A phenylalanine on a strand near the N-terminus of the target, a type II toxin-antitoxin system RelE/ParE family toxin from a Saprospiraceae bacterium, offers a binder both a backbone to pair with and an aromatic ring to lean against. Beside it, helices present a mixture of hydrophobic and charged side chains. The structures and binding outcomes described here all come from computation rather than experiment.

The target sequence is: MEIRFAKTATFDLNNILEYHSNEWGEKAAVKFQSKLEHLMNLISSNSYLGVLENSWNRIYGILLIKNVRVYYRIRDEKLIIPALKTESLTKIPYTKASIKIKI

The starting design, a 71-residue minibinder, is: MSALDKLHILVARKLGPDQDPNYITFPPASKETLEEIIKEARELVKKTGSKIQARIIRLFIRFYEKLLRNL

Here is the predicted structure of the unmutated complex.
Amino acid sequence: MEIRFAKTATFDLNNILEYHSNEWGEKAAVKFQSKLEHLMNLISSNSYLGVLENSWNRIYGILLIKNVRVYYRIRDEKLIIPALKTESLTKIPYTKASIKIKI
Amino acid sequence: MSALDKLHILVARKLGPDQDPNYITFPPASKETLEEIIKEARELVKKTGSKIQARIIRLFIRFYEKLLRNL
């Protein structure tokens, strides 16, 4: 199945990789990217491995690594990745600016 | 303009007028087209000062290399 990686997802990936590299060093960033490559191969081969998280927009979510989830949708035999999301945002209830997730 | 922005433009340009530059896509393409994308993406890796962006471009190169192997 053809994968389409949205520009927004590419920038999410950049920010997440930068965070992992800064927090845990280069090897952690390499490992994160290796896991992402493996996951992209898996969902391109078996597109329904993810959990249907938004039935209205038919968005699937799948865990990549602890606290990081890849979102994708299937349309016209294409696998579209609009976003990657860090779940740790729920730990900061009132002092941090909102992070927008656009699909 | 970041290296990732340049990659989006490069891929859209090589894949033709039907490609939306707001996506990096991996459609079926000719051997020549895939080889050109890979060559130019490797040049972006060499020119970028960002290690993180270089890693992302190398990830996308591997998907184009997979398409090329499956021709």
């Amino acid at each position: 199945m053809e994968i389409r990686f949205a520009k927004t997802a590419t920038f999410d990936l950049n920010n997440i990789l930068e965070y992992h590299s800064n927090e845990w060093g280069e090897k952690a960033a390499v490992k994160f990217q290796s896991k992402l490559e493996h996951l992209m191969n898996l969902i391109s081969s078996n597109s329904y491995l993810g959990v249907l998280e938004n039935s209205w927009n038919r968005i699937y979510g799948i865990l990549l690594i602890k606290n990081v989830r890849v979102y994708y949708r299937i349309r016209d035999e294409k696998l579209i990745i609009p976003a990657l999301k860090t779940e740790s945002l729920t730990k900061i209830p009132y002092t941090k600016a909102s992070i927008k997730i656009k699909i | 303009m970041s290296a990732l922005d340049k990659l989006h433009i490069l891929v859209a340009r090589k894949l033709g007028p039907d490609q939306d530059p707001n996506y990096i896509t991996f459609p079926p393409a000719s051997k020549e087209t895939l080889e050109e994308i890979i060559k130019e993406a490797r040049e972006l890796v060499k020119k970028t000062g960002s290690k993180i962006q270089a890693r992302i471009i190398r990830l996308f190169i591997r998907f184009y290399e997979k398409l090329l192997r499956n021709l």

The binder's strand and its flanking loops form backbone hydrogen bonds with that phenylalanine, target F5, and with target I3 and K7. Its first helix meets target K7, T10 and N14, while its third helix lies across the target's helices. Each step makes a swap in the baseline, the best design so far, and is judged against it.

The first step, I52->V in the binder's third helix, is predicted to be tolerated, with no real advantage, so the baseline stays. Valine rests against target N14, L17 and E18 just as isoleucine does, which suggests that the extra methyl group contributes little.

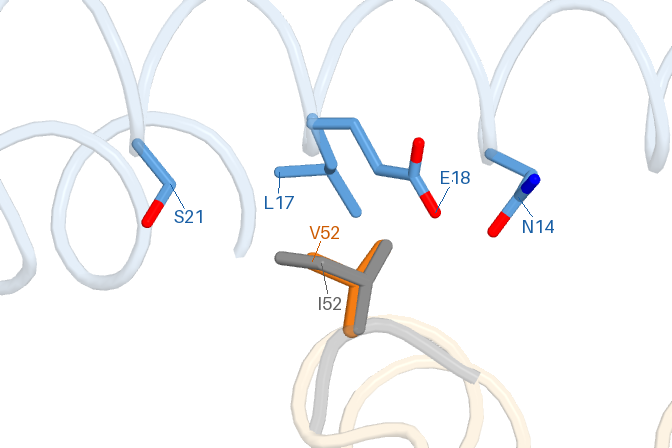
The I52->V swap beside target N14, L17, E18 and S21, with the old side chain in gray, the new one in orange and target residues in blue. Dashes in these pictures mark polar contacts in a single prediction; only those that persist from model to model count as bonds in the text.

With F60->L, further along the same helix, predicted affinity falls sharply. The phenylalanine lies against target F5, whereas leucine finds no lasting partner, and contacts elsewhere shift. Leucine is hydrophobic too, so the likely deficit is the reach and flat face of the ring. F60 is retained.

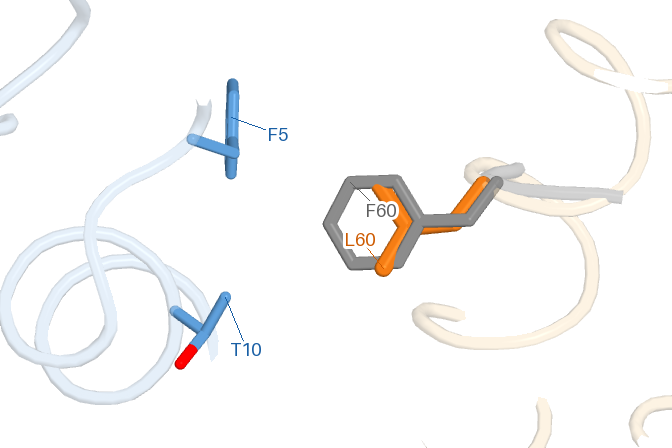
The F60->L swap with target F5 and T10.

F26->Y, in the loop after the binder's strand, brings a large predicted loss and is set aside. Both residues touch target I3 and form a backbone hydrogen bond with it, so the contacts do not explain the result. One possibility is that the added hydroxyl enters a space where it sheds water without finding a good partner.

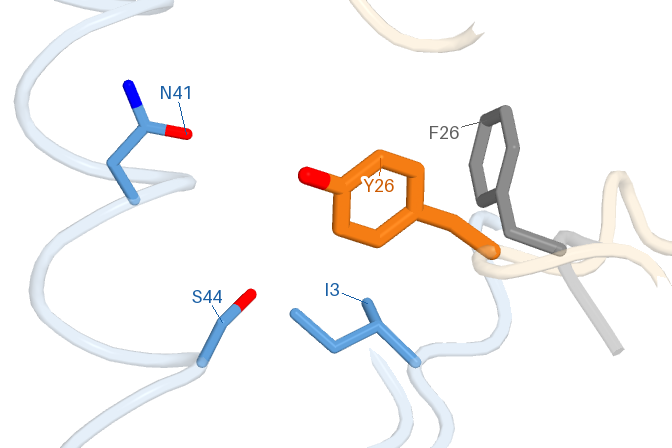
The F26->Y swap with target I3, N41 and S44.

Swapping R62->E in the third helix gives a poorer predicted binder. Arginine lies against target E37 and forms a salt bridge with it, while glutamate puts a negative charge beside that same carboxylate. Repulsion is the natural reading, and the baseline keeps its arginine.

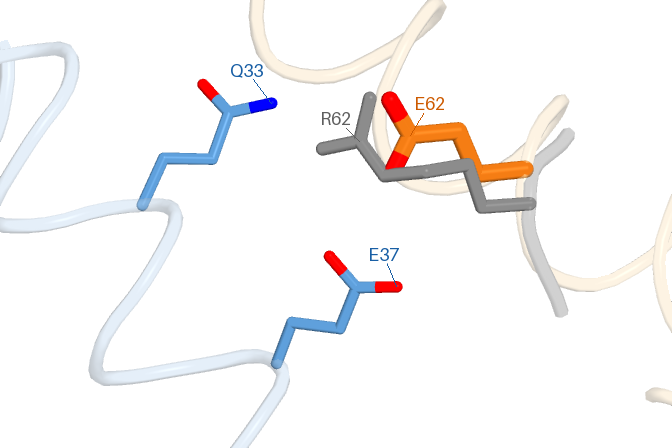
The R62->E swap near target Q33 and E37.

After K51->R, also in the third helix, predicted binding is essentially unchanged. Lysine only grazes target E26, and arginine forms a salt bridge with it. An exposed ion pair may do little more than repay the cost of displacing water and ordering a long side chain. The swap is not carried forward.

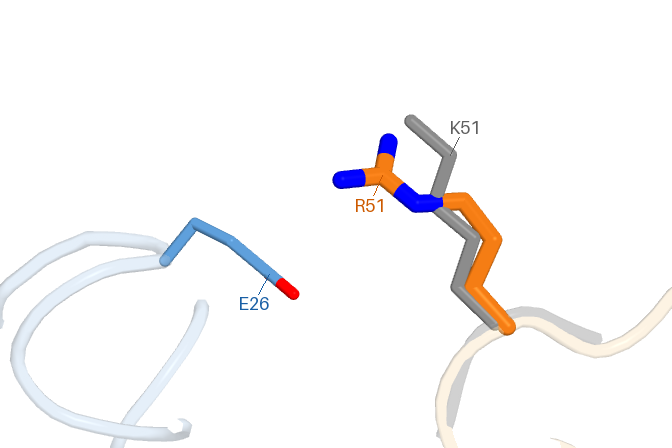
The K51->R swap with target E26.

L59->K, in the middle of that helix, is predicted to be severely damaging. Leucine sits against target Q33 and E37, but the lysine variant cannot be placed reliably on the target, so its contacts are unknown. A charge is plausibly costly in a position that the interface shields from water. The baseline stands.

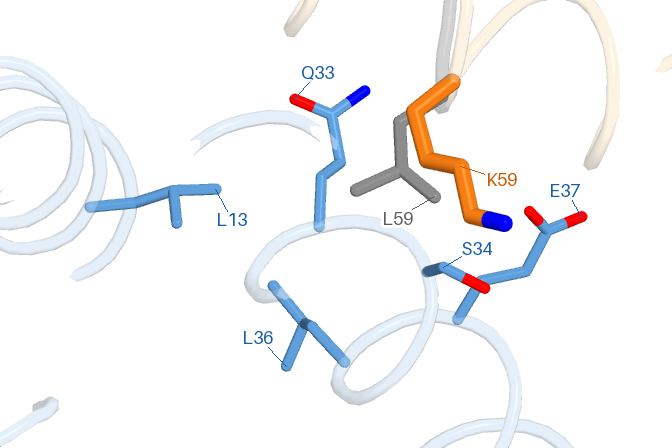
The L59->K variant laid onto the earlier design's pose, with target L13, Q33, S34, L36 and E37.

In the binder's first helix, H8->E reduces predicted binding and is not kept. Histidine touches target K7; glutamate preserves that contact and adds a salt bridge. However, binder D5 loses its own bridge to that lysine, and binder L4 parts from target N14. The new carboxylate appears to displace an existing interaction rather than add to it.

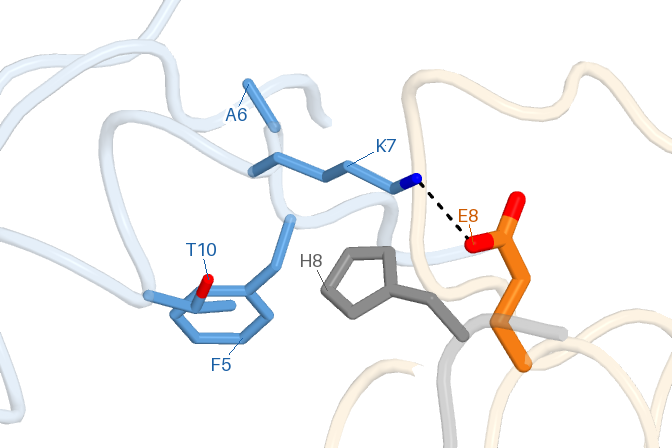
The H8->E swap with target F5, A6, K7 and T10.

The step I56->V, in the third helix, is predicted to be advantageous. Isoleucine touches target L13, N14 and L17, and valine gives up L17 while holding the others. Elsewhere, binder D5, H8 and I24 gain contacts with target F11, T10 and F5 respectively, although binder F26 eases away from target I3 and binder R55 from target E26. The smaller side chain may let the binder settle differently across the site. This variant becomes the baseline.

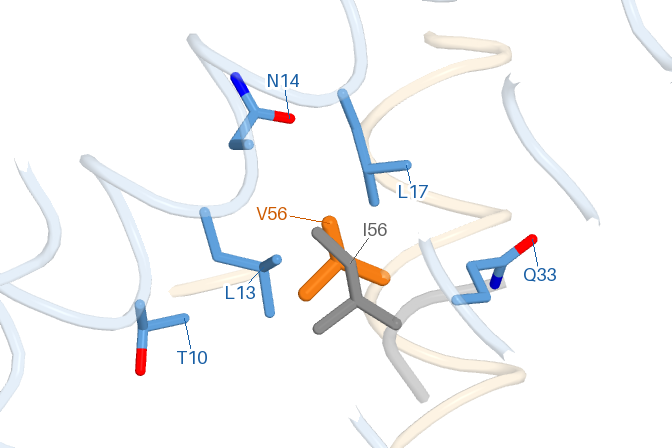
The I56->V swap among target T10, L13, N14, L17 and Q33.

On this baseline, R62->T leaves predicted affinity about where it was and is not adopted. The salt bridge to target E37 disappears, and threonine scarcely reaches that residue. The bridge therefore seems dispensable, and the earlier loss with glutamate more probably reflects the added negative charge than the missing arginine.

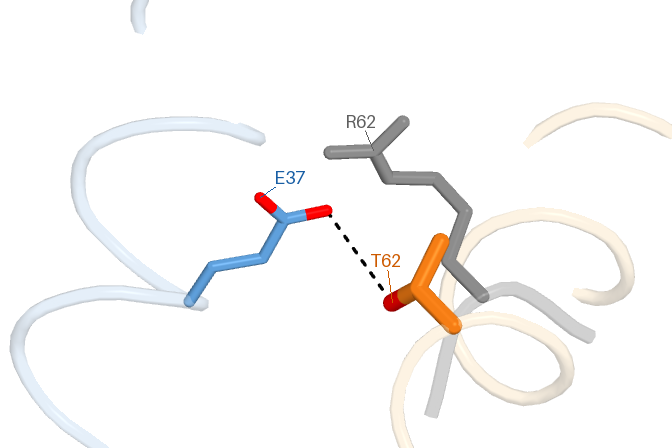
The R62->T swap with target E37.

T25->V, in the binder's strand, is predicted to be neutral. Both side chains branch at the beta carbon, a shape that suits strands, and both lie against target R4. Binder F26 regains its backbone hydrogen bond with target I3, while it and binder I24 lose packing against target F5. The threonine hydroxyl seems unimportant, and the baseline remains as it is.

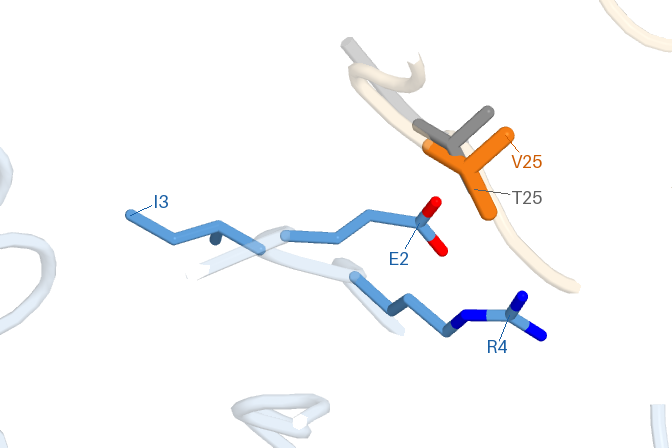
The T25->V swap beside target E2, I3 and R4.

When F26->Y is made with V56 in place, predicted binding is greatly reduced. Here the phenylalanine leans on target F5, while tyrosine instead contacts target I3 and pairs with its backbone. Binder I24 also loses its packing against target F5, and binder F60 its contact with target T10. A large loss in both backgrounds suggests that the hydroxyl itself is poorly accommodated, and F26 stays.

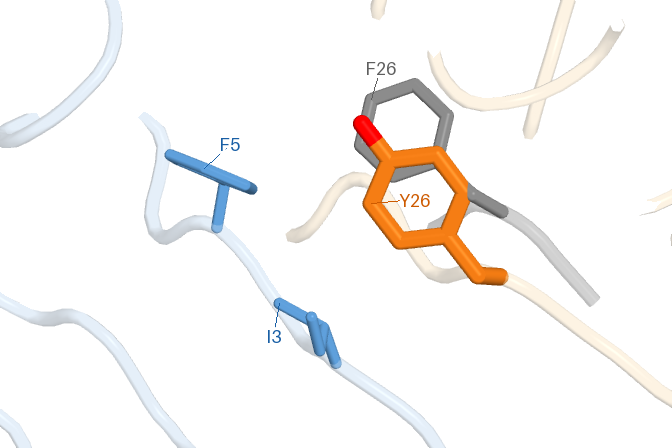
The F26->Y swap with target I3 and F5.

Repeating H8->E on the V56 baseline gives a much poorer predicted binder. Histidine now touches target K7 and T10 and hydrogen-bonds to the threonine. Glutamate engages only the lysine, through packing and a salt bridge, while binder D5 loses its hold on both target K7 and F11. The penalty may be larger than before because there is more to disrupt. Histidine is retained.

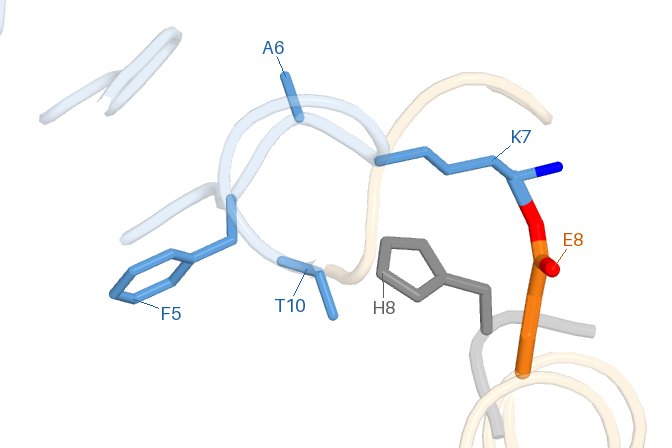
The H8->E swap beside target F5, A6, K7 and T10.

K66->R, toward the end of the third helix, yields neither a clear predicted gain nor a loss. Lysine just brushes target N41, whereas arginine hydrogen-bonds to it and forms a salt bridge with target E37. As at binder position 51, extra polar contacts seem to be worth little, and the swap is left behind.

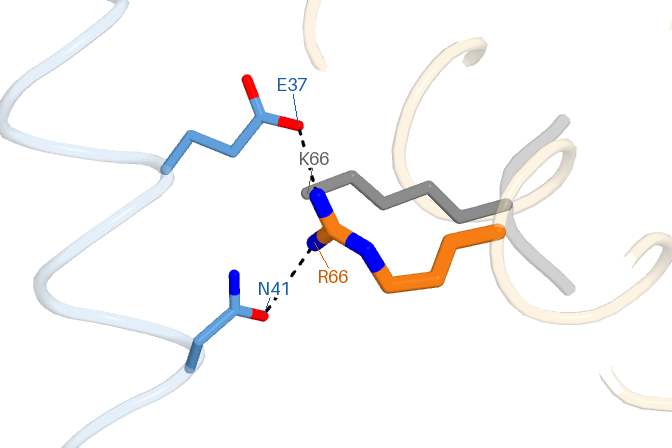
The K66->R swap with target E37 and N41.

With L59->A, predicted affinity rises. Leucine in this baseline rests on the polar target Q33, while alanine meets the hydrophobic target L36. Binder F26 recovers its backbone hydrogen bond and packing with target I3 and also reaches target M40, though some packing against target T10 and F5 is lost. A small, uncharged side chain probably lets the third helix sit more snugly. A59 joins V56 in the baseline.

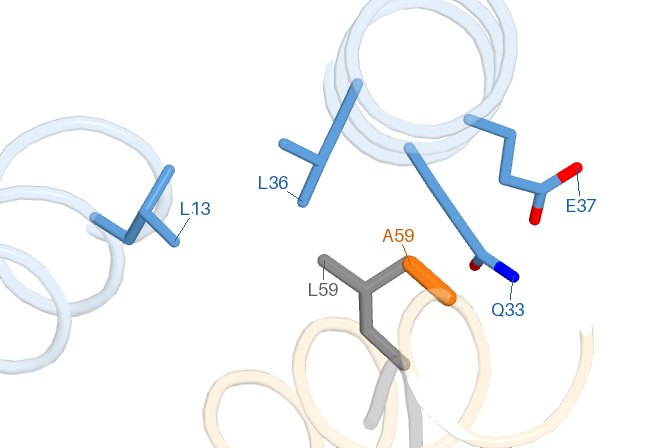
The L59->A swap among target L13, Q33, L36 and E37.

At the same position, A59->E is predicted to be damaging. Glutamate keeps the contact with target L36 and adds packing and a hydrogen bond with target Q33, but brings its charge close to target E37. Along the helix, binder I52, R55 and F60 lose contact with target L17, V30 and M40 respectively. Taken with the lysine result, this suggests that a long charged side chain of either sign fits poorly here, and alanine stays.

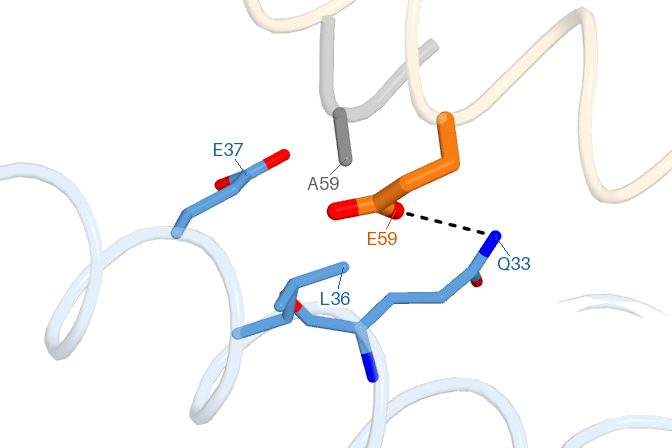
The A59->E swap with target Q33, L36 and E37.

R62->F produces a predicted gain. The ring gives up the salt bridge to target E37 but still lies against that residue, perhaps covering the nonpolar part of its side chain. Farther away, binder S2 gains contact with target F11, and binder L4 and H8 with target T10. Since threonine is neutral here and glutamate unfavorable, a broad uncharged surface seems to serve better than an ion pair. F62 is carried into the baseline.

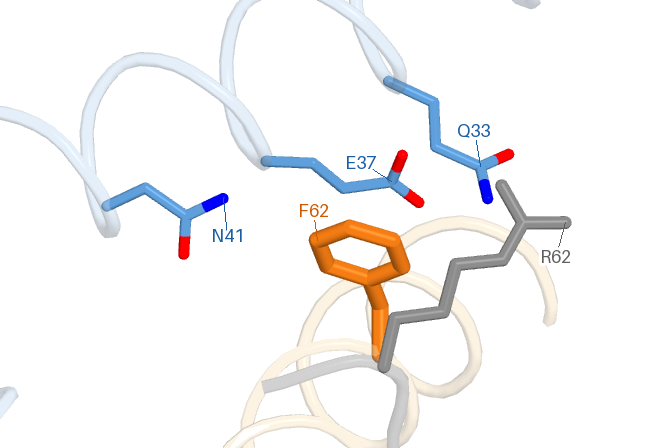
The R62->F swap near target Q33, E37 and N41.

Made on this baseline, F60->L causes a large predicted loss and is rejected. The phenylalanine now nestles among target F5, T10, L13 and M40, of which leucine reaches only F5. Binder S2 and D5 also lose target F11, and binder H8 its packing against target T10. New contacts from binder Y23 evidently do not make up for a ring that spans the target's strand and helices.

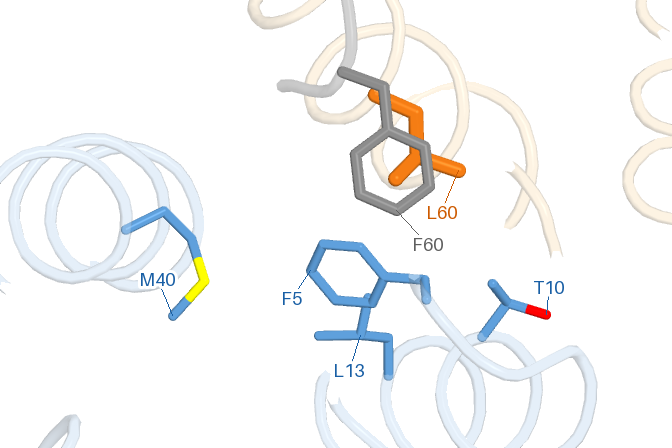
The F60->L swap among target F5, T10, L13 and M40.

The best design overall carries I56->V/L59->A/R62->F. It is a far better predicted binder than the starting design, and its interface is modelled with confidence.

Its sequence is: MSALDKLHILVARKLGPDQDPNYITFPPASKETLEEIIKEARELVKKTGSKIQARVIRAFIFFYEKLLRNL

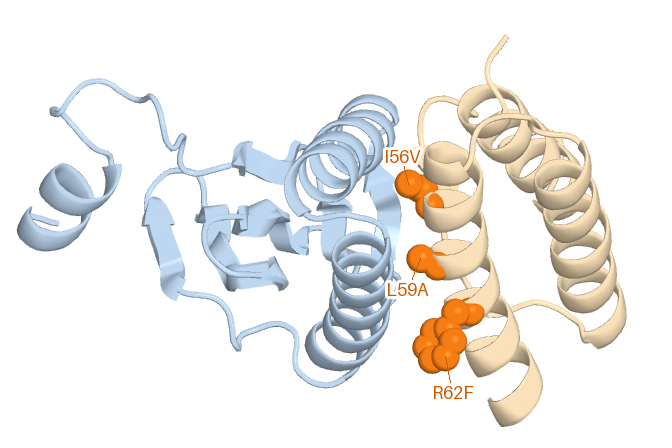
The whole final complex, with the target in pale blue, the binder in pale orange and the side chains changed by I56->V/L59->A/R62->F as orange spheres.

The predictions favor a binder that pairs its backbone with target I3, F5 and K7 and sets phenylalanines at its own positions 26 and 60 against the hydrophobic surface around target F5 and M40. These rings appear to carry the interface, since even tyrosine at 26 or leucine at 60 is predicted to be very costly. In the first helix, the favored arrangement has histidine at position 8 beside target T10, leaving binder D5 to pair with target K7 without a competing glutamate.

Along the binder's third helix, the predictions favor small nonpolar side chains facing the target's helices, with valine at 56 and alanine at 59, and an aromatic ring at 62 against target E37. Binder positions 25, 51, 52 and 66 tolerate conservative swaps, but added salt bridges bring no predicted benefit. The changes to avoid on this helix are a shorter aliphatic side chain at 60, a charge of either sign at 59, and a negative charge at 62.